# Tuning a nanobody against UPF0235 protein E7047_05425

The starting design was a 121-residue nanobody modelled against UPF0235 protein E7047_05425 from a Lentisphaerota bacterium. All structures and binding outcomes here were computed rather than measured.

Target sequence: MEPVPDGAVTSQGNDTCLISCLATPRASRNALCNWHDGRLKVALAAPPVDGEANKVLVKFMAGVLNVNKSSVEVVNGLTGRRKVVAVKGLSVQEVKDMLTGALQKS

Starting nanobody: DVQLQESGGGSVQAGGSLTLSCTASGLVSNIYIAGWYRQAPGKERELIATIDDDGRIDYKDSVQGRFIITRDNTGDNTKSTVTLQMNRLKPEDTAVYYCNTLDEYLEKDTWGQGTRVTVSS

Predicted structure:
């Protein structure tokens, strides 16, 4: 089991965490995959088209972190594979624990 | 830039096997997803298999257990080959098969020209 890479989950303040993600479209289902190059690789059942992948990513991550979809937002990398997801309402350690737990179940 | 060339299509009877090959040339080191799509007459093009830069493989349920995607692991040269071994073929597998790649920096699909597979009952 891999530890959460340094810098992959950080605090932005205002009860907000930032998660460095690596989106991998064209999957058969949404899934957390692994840590890749310091980022959380997320398989998305979505085409690699602009806003579609981001919407799927937000909804999926909200489910993984057990928060409302409105608490999750893509704040960097609106286009491209490398994205930063903001999550309100969880501490850095809570996010790390939940991601680690979800990766073990994959 | 990347160029794709498919080969290996043809006609086969149900239950038979075919191997498709896709040779990517050019700047192939930045390809992070390679895959195969197919399009039957009158239907939309559908994704059937992918392999990513960590070797993670995804299959569409209808081909899971029958099709095997592999990619050349020989490192950073100007060519890479993606192969689709198709076993226990059925008439419903009849389609034009397309190789596709996503390049990390171009953020755009590259498509092959397609290779026709016909499975007769």

Residues are numbered sequentially along each chain, without an antibody numbering scheme.

The nanobody sat across a positively charged patch of strands and loops. Its framework residues Tyr37 and Leu47 and CDR3 residues Asn100 and Asp109 surrounded the target's Arg26. In CDR2, Asp52, Asp53 and Asp54 formed salt bridges with target Lys41, while Tyr32 and Ile33 of CDR1 rested against target Pro25.

Each candidate was made from the parent sequence, meaning the best design up to that point.

## I57T

Where I57T was made, the binder's predicted affinity climbed. Neither isoleucine nor threonine at this CDR2 position kept a steady contact with the target, but the binder's neighbouring Asp58 gained a hydrogen bond to the backbone of target Ser28. The benefit may therefore have been indirect. I57T was carried forward.

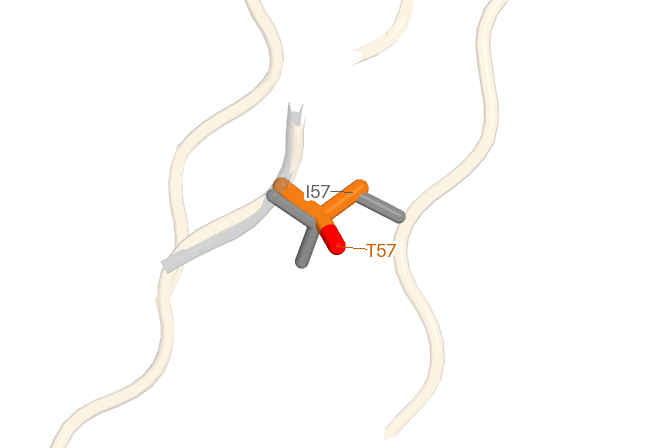
The I57T site, with the old side chain gray and the new one orange; target residues, blue in close-ups, are too distant to appear here. Only one of the repeated predictions is pictured each time, with dashes for its possible hydrogen bonds; the discussion ignores those that don't recur across predictions.

## I33Y

Once I33Y was introduced, the modelled interaction weakened sharply. Ile33 had nestled against target Thr24 and Pro25, whereas the tyrosine variant could not be placed reliably. The ring was probably too bulky for that space, and the change was dropped.

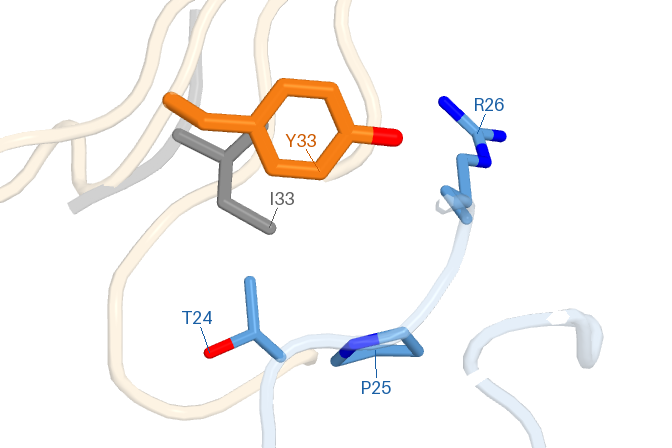
I33Y beside target Thr24, Pro25 and Arg26.

## I33L+E104D+Y105D

With I33L+E104D+Y105D, predicted target engagement improved greatly over the parent sequence. Leu33 leaned against target Arg26, where isoleucine had met Thr24 and Pro25. In CDR3, the shorter Asp104 kept glutamate's salt bridge to target Arg82 and still lay against Arg81, but no longer paired with its charge. Asp105 gave up tyrosine's faint contact with target Arg82, and the binder's Tyr32 picked up contact with target Pro25.

A better fit around target Arg26 is plausible, but no single change can take the credit. All three were carried forward.

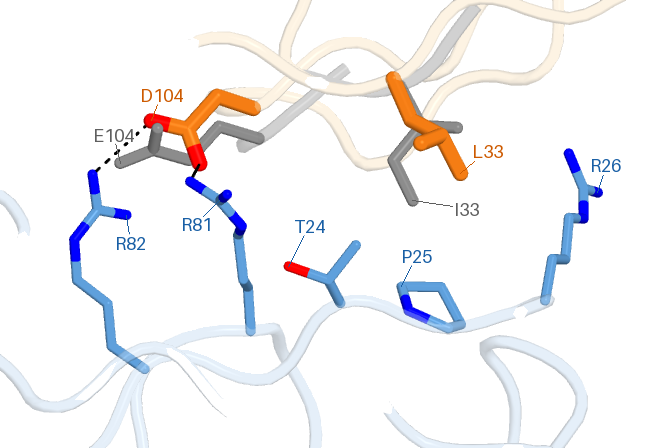
I33L and E104D with target Thr24, Pro25, Arg26, Arg81 and Arg82.

## E107Y

The change E107Y left the binder's predicted hold much looser. Glu107 in CDR3 had only grazed target Gly80 and Arg81. Tyrosine spread over both, reached Pro25, Pro48 and Asp50, and hydrogen-bonded to the Gly80 backbone.

Elsewhere, however, the binder's Asp53 lost its salt bridge to target Arg81, Asp54 stopped resting against target His36, and Tyr32 shifted from target Pro25 to Thr24. The new contacts seem to have cost more valuable ones, and Glu107 stayed.

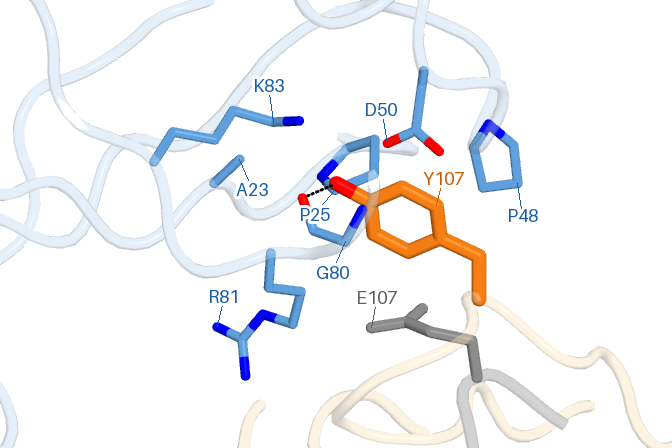
E107Y among target residues including Pro25, Pro48, Asp50, Gly80 and Arg81.

## D53W+D58L+D109Q

Applying D53W+D58L+D109Q yielded a far looser predicted binder, with no dependable placement. Asp53 had paired with target Lys41 and Arg81, Asp58 had hydrogen-bonded to target Ser28, and Asp109 had paired with target Arg26. Removing three acids from a surface facing positive charge was probably costly, though their shares cannot be separated. The candidate was discarded.

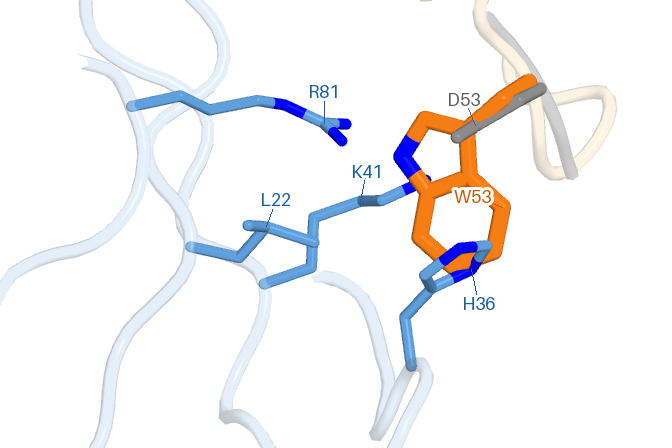
D53W laid onto the earlier design's pose, near target Leu22, His36, Lys41 and Arg81.

## Y59F+L102I+D109E

The Y59F+L102I+D109E variant was predicted to bind far more weakly than the parent sequence, and its position on the target was uncertain. Tyr59 in CDR2 had made no lasting contact, but Leu102 in CDR3 had touched target Arg26 and Pro48, and Asp109 had bridged to that same arginine. Even these conservative swaps may have disturbed its surroundings. None was kept.

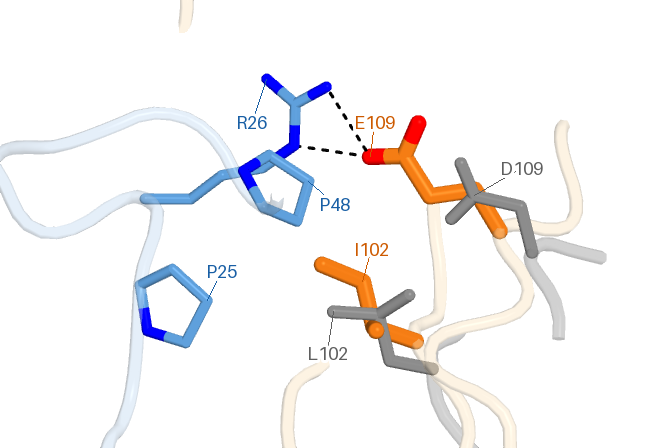
L102I and D109E with target Pro25, Arg26 and Pro48.

## L102I

Where L102I was made alone, predicted affinity fell steeply. Isoleucine retained leucine's contact with target Arg26 but missed Pro48. It branches closer to the backbone, a shape that may fit poorly here. This change could have been enough to sink the preceding candidate, and Leu102 stayed.

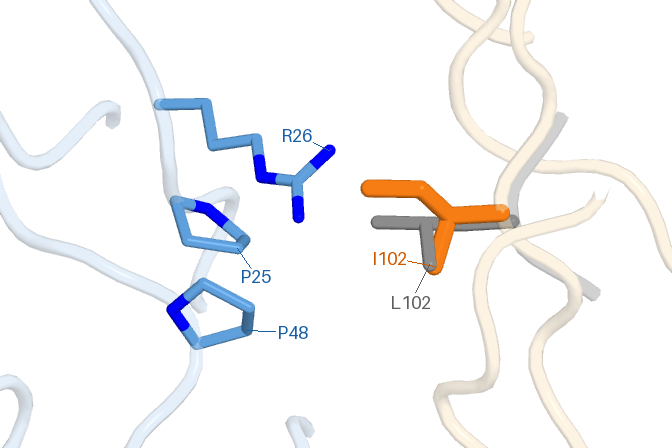
L102I next to target Pro25, Arg26 and Pro48.

## L102A

Once L102A was introduced, the computed interaction weakened greatly. Alanine held neither target Arg26 nor Pro48. The binder also lost Asn100's hydrogen bond to target Arg26, Asp53's bridge to target Arg81 and Asp58's close fit against target Ser28, although Asp58 found a salt bridge with target Arg29. Leucine's bulk may support the wider interface, so far as these shifts show, and it was retained.

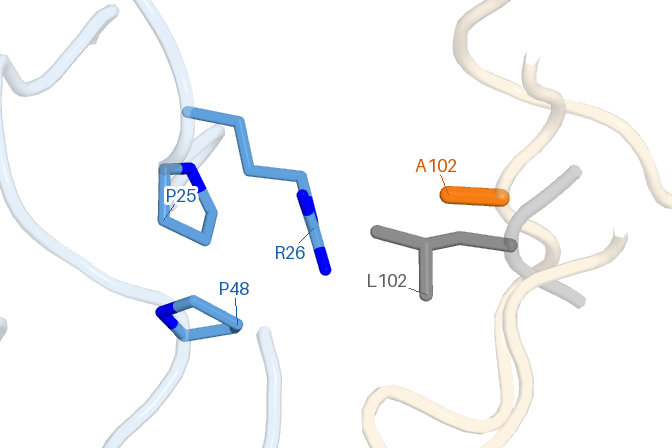
L102A with target Pro25, Arg26 and Pro48.

## D52E

The effect of D52E was a large reduction in predicted engagement. Asp52 had formed a salt bridge with target Lys41, and no trustworthy complex emerged with glutamate. Because the charge was unchanged, the extra length was the likely problem. The parent sequence stood.

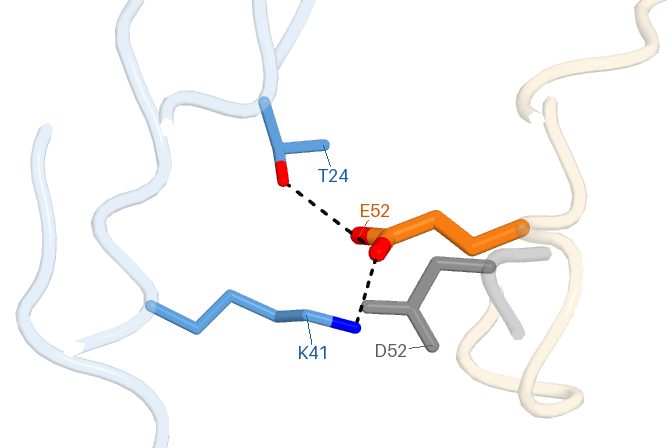
D52E near target Thr24 and Lys41.

## D58P

With D58P, the binder's modelled hold became much looser. Asp58 had lain against target Ala27 and Ser28, hydrogen-bonding to the serine's backbone and side chain. Proline cannot reproduce those bonds and also restricts the binder's backbone, either of which might explain why no reliable arrangement was found. The change was rejected.

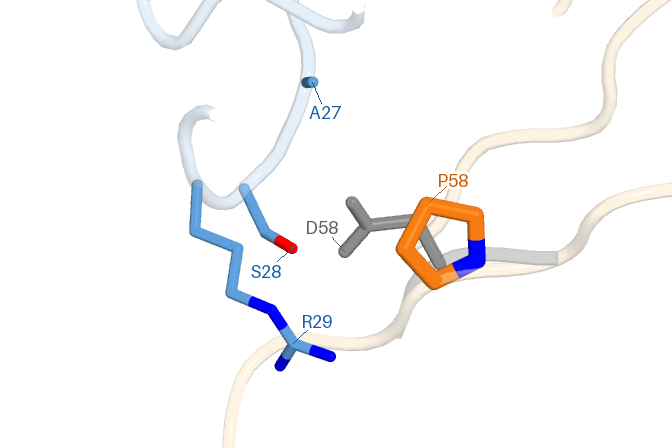
D58P alongside target Ala27, Ser28 and Arg29.

## D58K+N100Y+E107W

D58K+N100Y+E107W produced a much looser predicted binder that could not be positioned with confidence. Lysine replaced the acid holding target Ser28, tyrosine replaced the asparagine bonded to target Arg26, and tryptophan replaced the glutamate skimming target Gly80 and Arg81. Charge repulsion and crowding are both possible causes. The set was dropped.

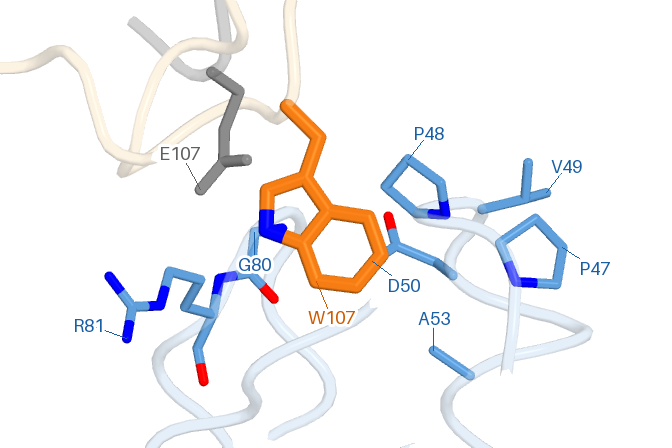
E107W with target residues including Pro48, Asp50, Gly80 and Arg81.

## L33Q

The L33Q variant was a far weaker predicted binder than the parent sequence. Glutamine traded leucine's contact with target Arg26 for a hydrogen bond to the Pro25 backbone, while the binder's Leu106 settled against target Pro25 and Gly80. Nonpolar contact at binder position 33 appears to be worth more than that bond, and leucine remained.

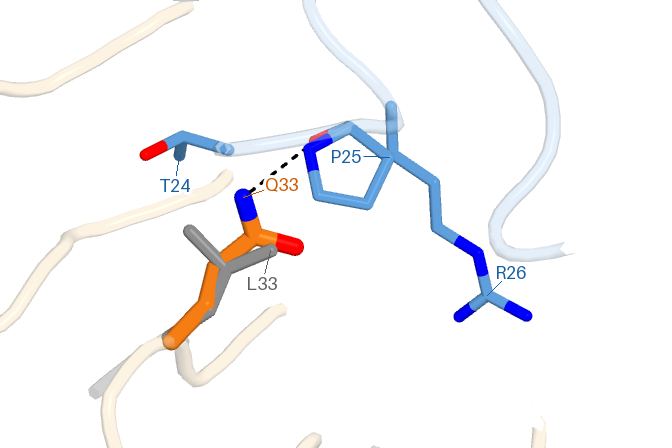
L33Q beside target Thr24, Pro25 and Arg26.

## L33Y

Where L33Y was made, expected affinity dropped sharply. Leucine had rested against target Arg26, while tyrosine again left the complex without a convincing arrangement. As with I33Y, the site seemed too tight for the ring, and the change was not kept.

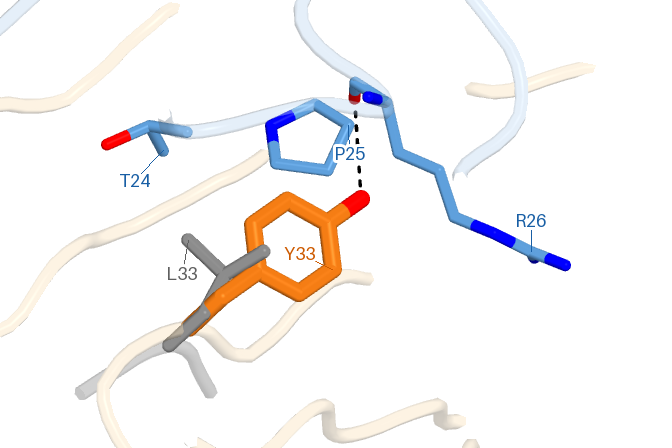
L33Y with target Thr24, Pro25 and Arg26.

## N100Y

Once N100Y was introduced alone, the predicted interaction weakened greatly. Tyrosine hydrogen-bonded to target Arg26, as asparagine had, and also pressed against it. The binder's Leu102 and Leu106 gained contact with target Pro25, but Leu33 lost touch with the arginine. The ring may have displaced a better fit, and Asn100 stayed.

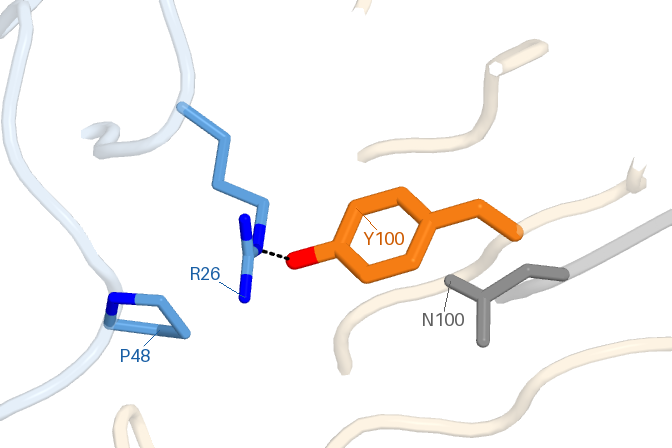
N100Y near target Arg26 and Pro48.

## D104Q

D104Q improved predicted engagement relative to the parent sequence. Asp104 had lain against target Arg81 and formed a salt bridge with Arg82. Glutamine instead hydrogen-bonded to Arg81, and the binder's Leu33 gained contact with target Thr24. A longer, neutral side chain may offer better bonding geometry here, even beside two arginines. D104Q was carried forward.

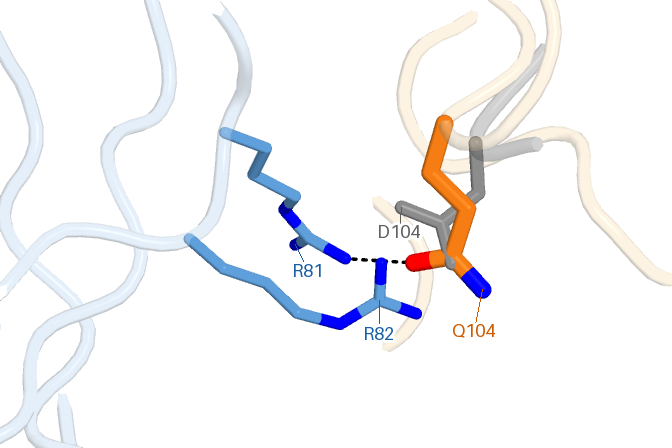
D104Q with target Arg81 and Arg82.

## Y32F+L33F+D52E

The changes Y32F+L33F+D52E made the computed hold far looser and left the binder's placement unresolved. Tyr32 had touched target Pro25 and Arg81, Leu33 had spanned target Thr24 to Arg26, and Asp52 had paired with target Lys41. D52E had already fared badly alone, so neither phenylalanine can be judged separately. None was adopted.

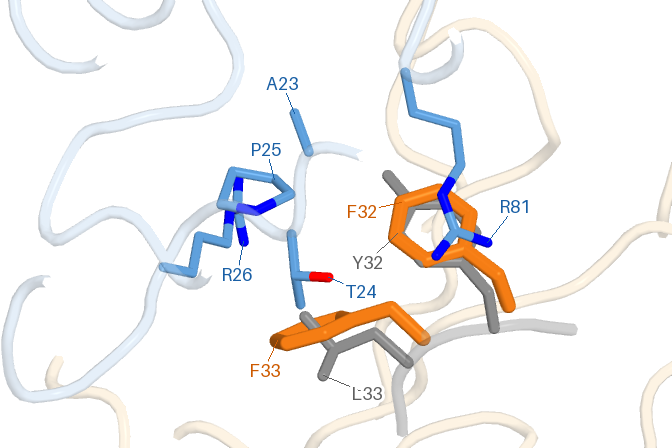
Y32F and L33F with target Ala23, Thr24, Pro25, Arg26 and Arg81.

## The resulting design

The best design overall was the D104Q candidate, which carried I33L+I57T+E104Q+Y105D relative to the start. It was predicted to bind far better than the starting nanobody, and its interface was modelled with confidence.

Final sequence: DVQLQESGGGSVQAGGSLTLSCTASGLVSNIYLAGWYRQAPGKERELIATIDDDGRTDYKDSVQGRFIITRDNTGDNTKSTVTLQMNRLKPEDTAVYYCNTLDQDLEKDTWGQGTRVTVSS

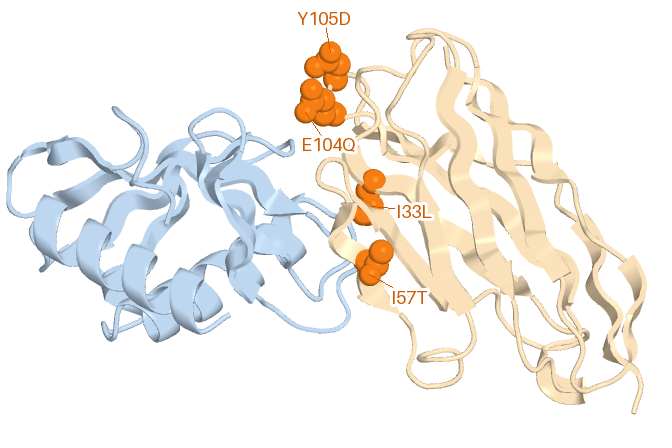
The whole final complex, with the target pale blue, the binder pale orange and side chains that differ from the start shown as orange spheres.

## What this target wants from a binder

The predictions favor a closely fitted cradle for target Arg26, with polar partners at binder Tyr37, Asn100 and Asp109 and nonpolar walls from Leu33, Leu47 and Leu102. Binder position 33 appears to need an aliphatic side chain. At 102, leucine beat both isoleucine and alanine, though the final design lacked its contact with target Pro48, so that contact alone is unlikely to explain the preference.

They also favor short acids in CDR2: Asp52, Asp53 and Asp54 around target Lys41, and Asp58 against target Ser28. Near target Arg81, the best model used the binder's aromatic Tyr32 and a neutral, hydrogen-bonding Gln104. Binder Thr57 helped without a steady contact of its own.

The predictions argue against tyrosine at binder positions 33, 100 and 107, glutamine at 33, glutamate at 52, proline at 58, and stripping several interface acids at once. Extra contacts from a large ring did not pay off when established ones were lost along the way.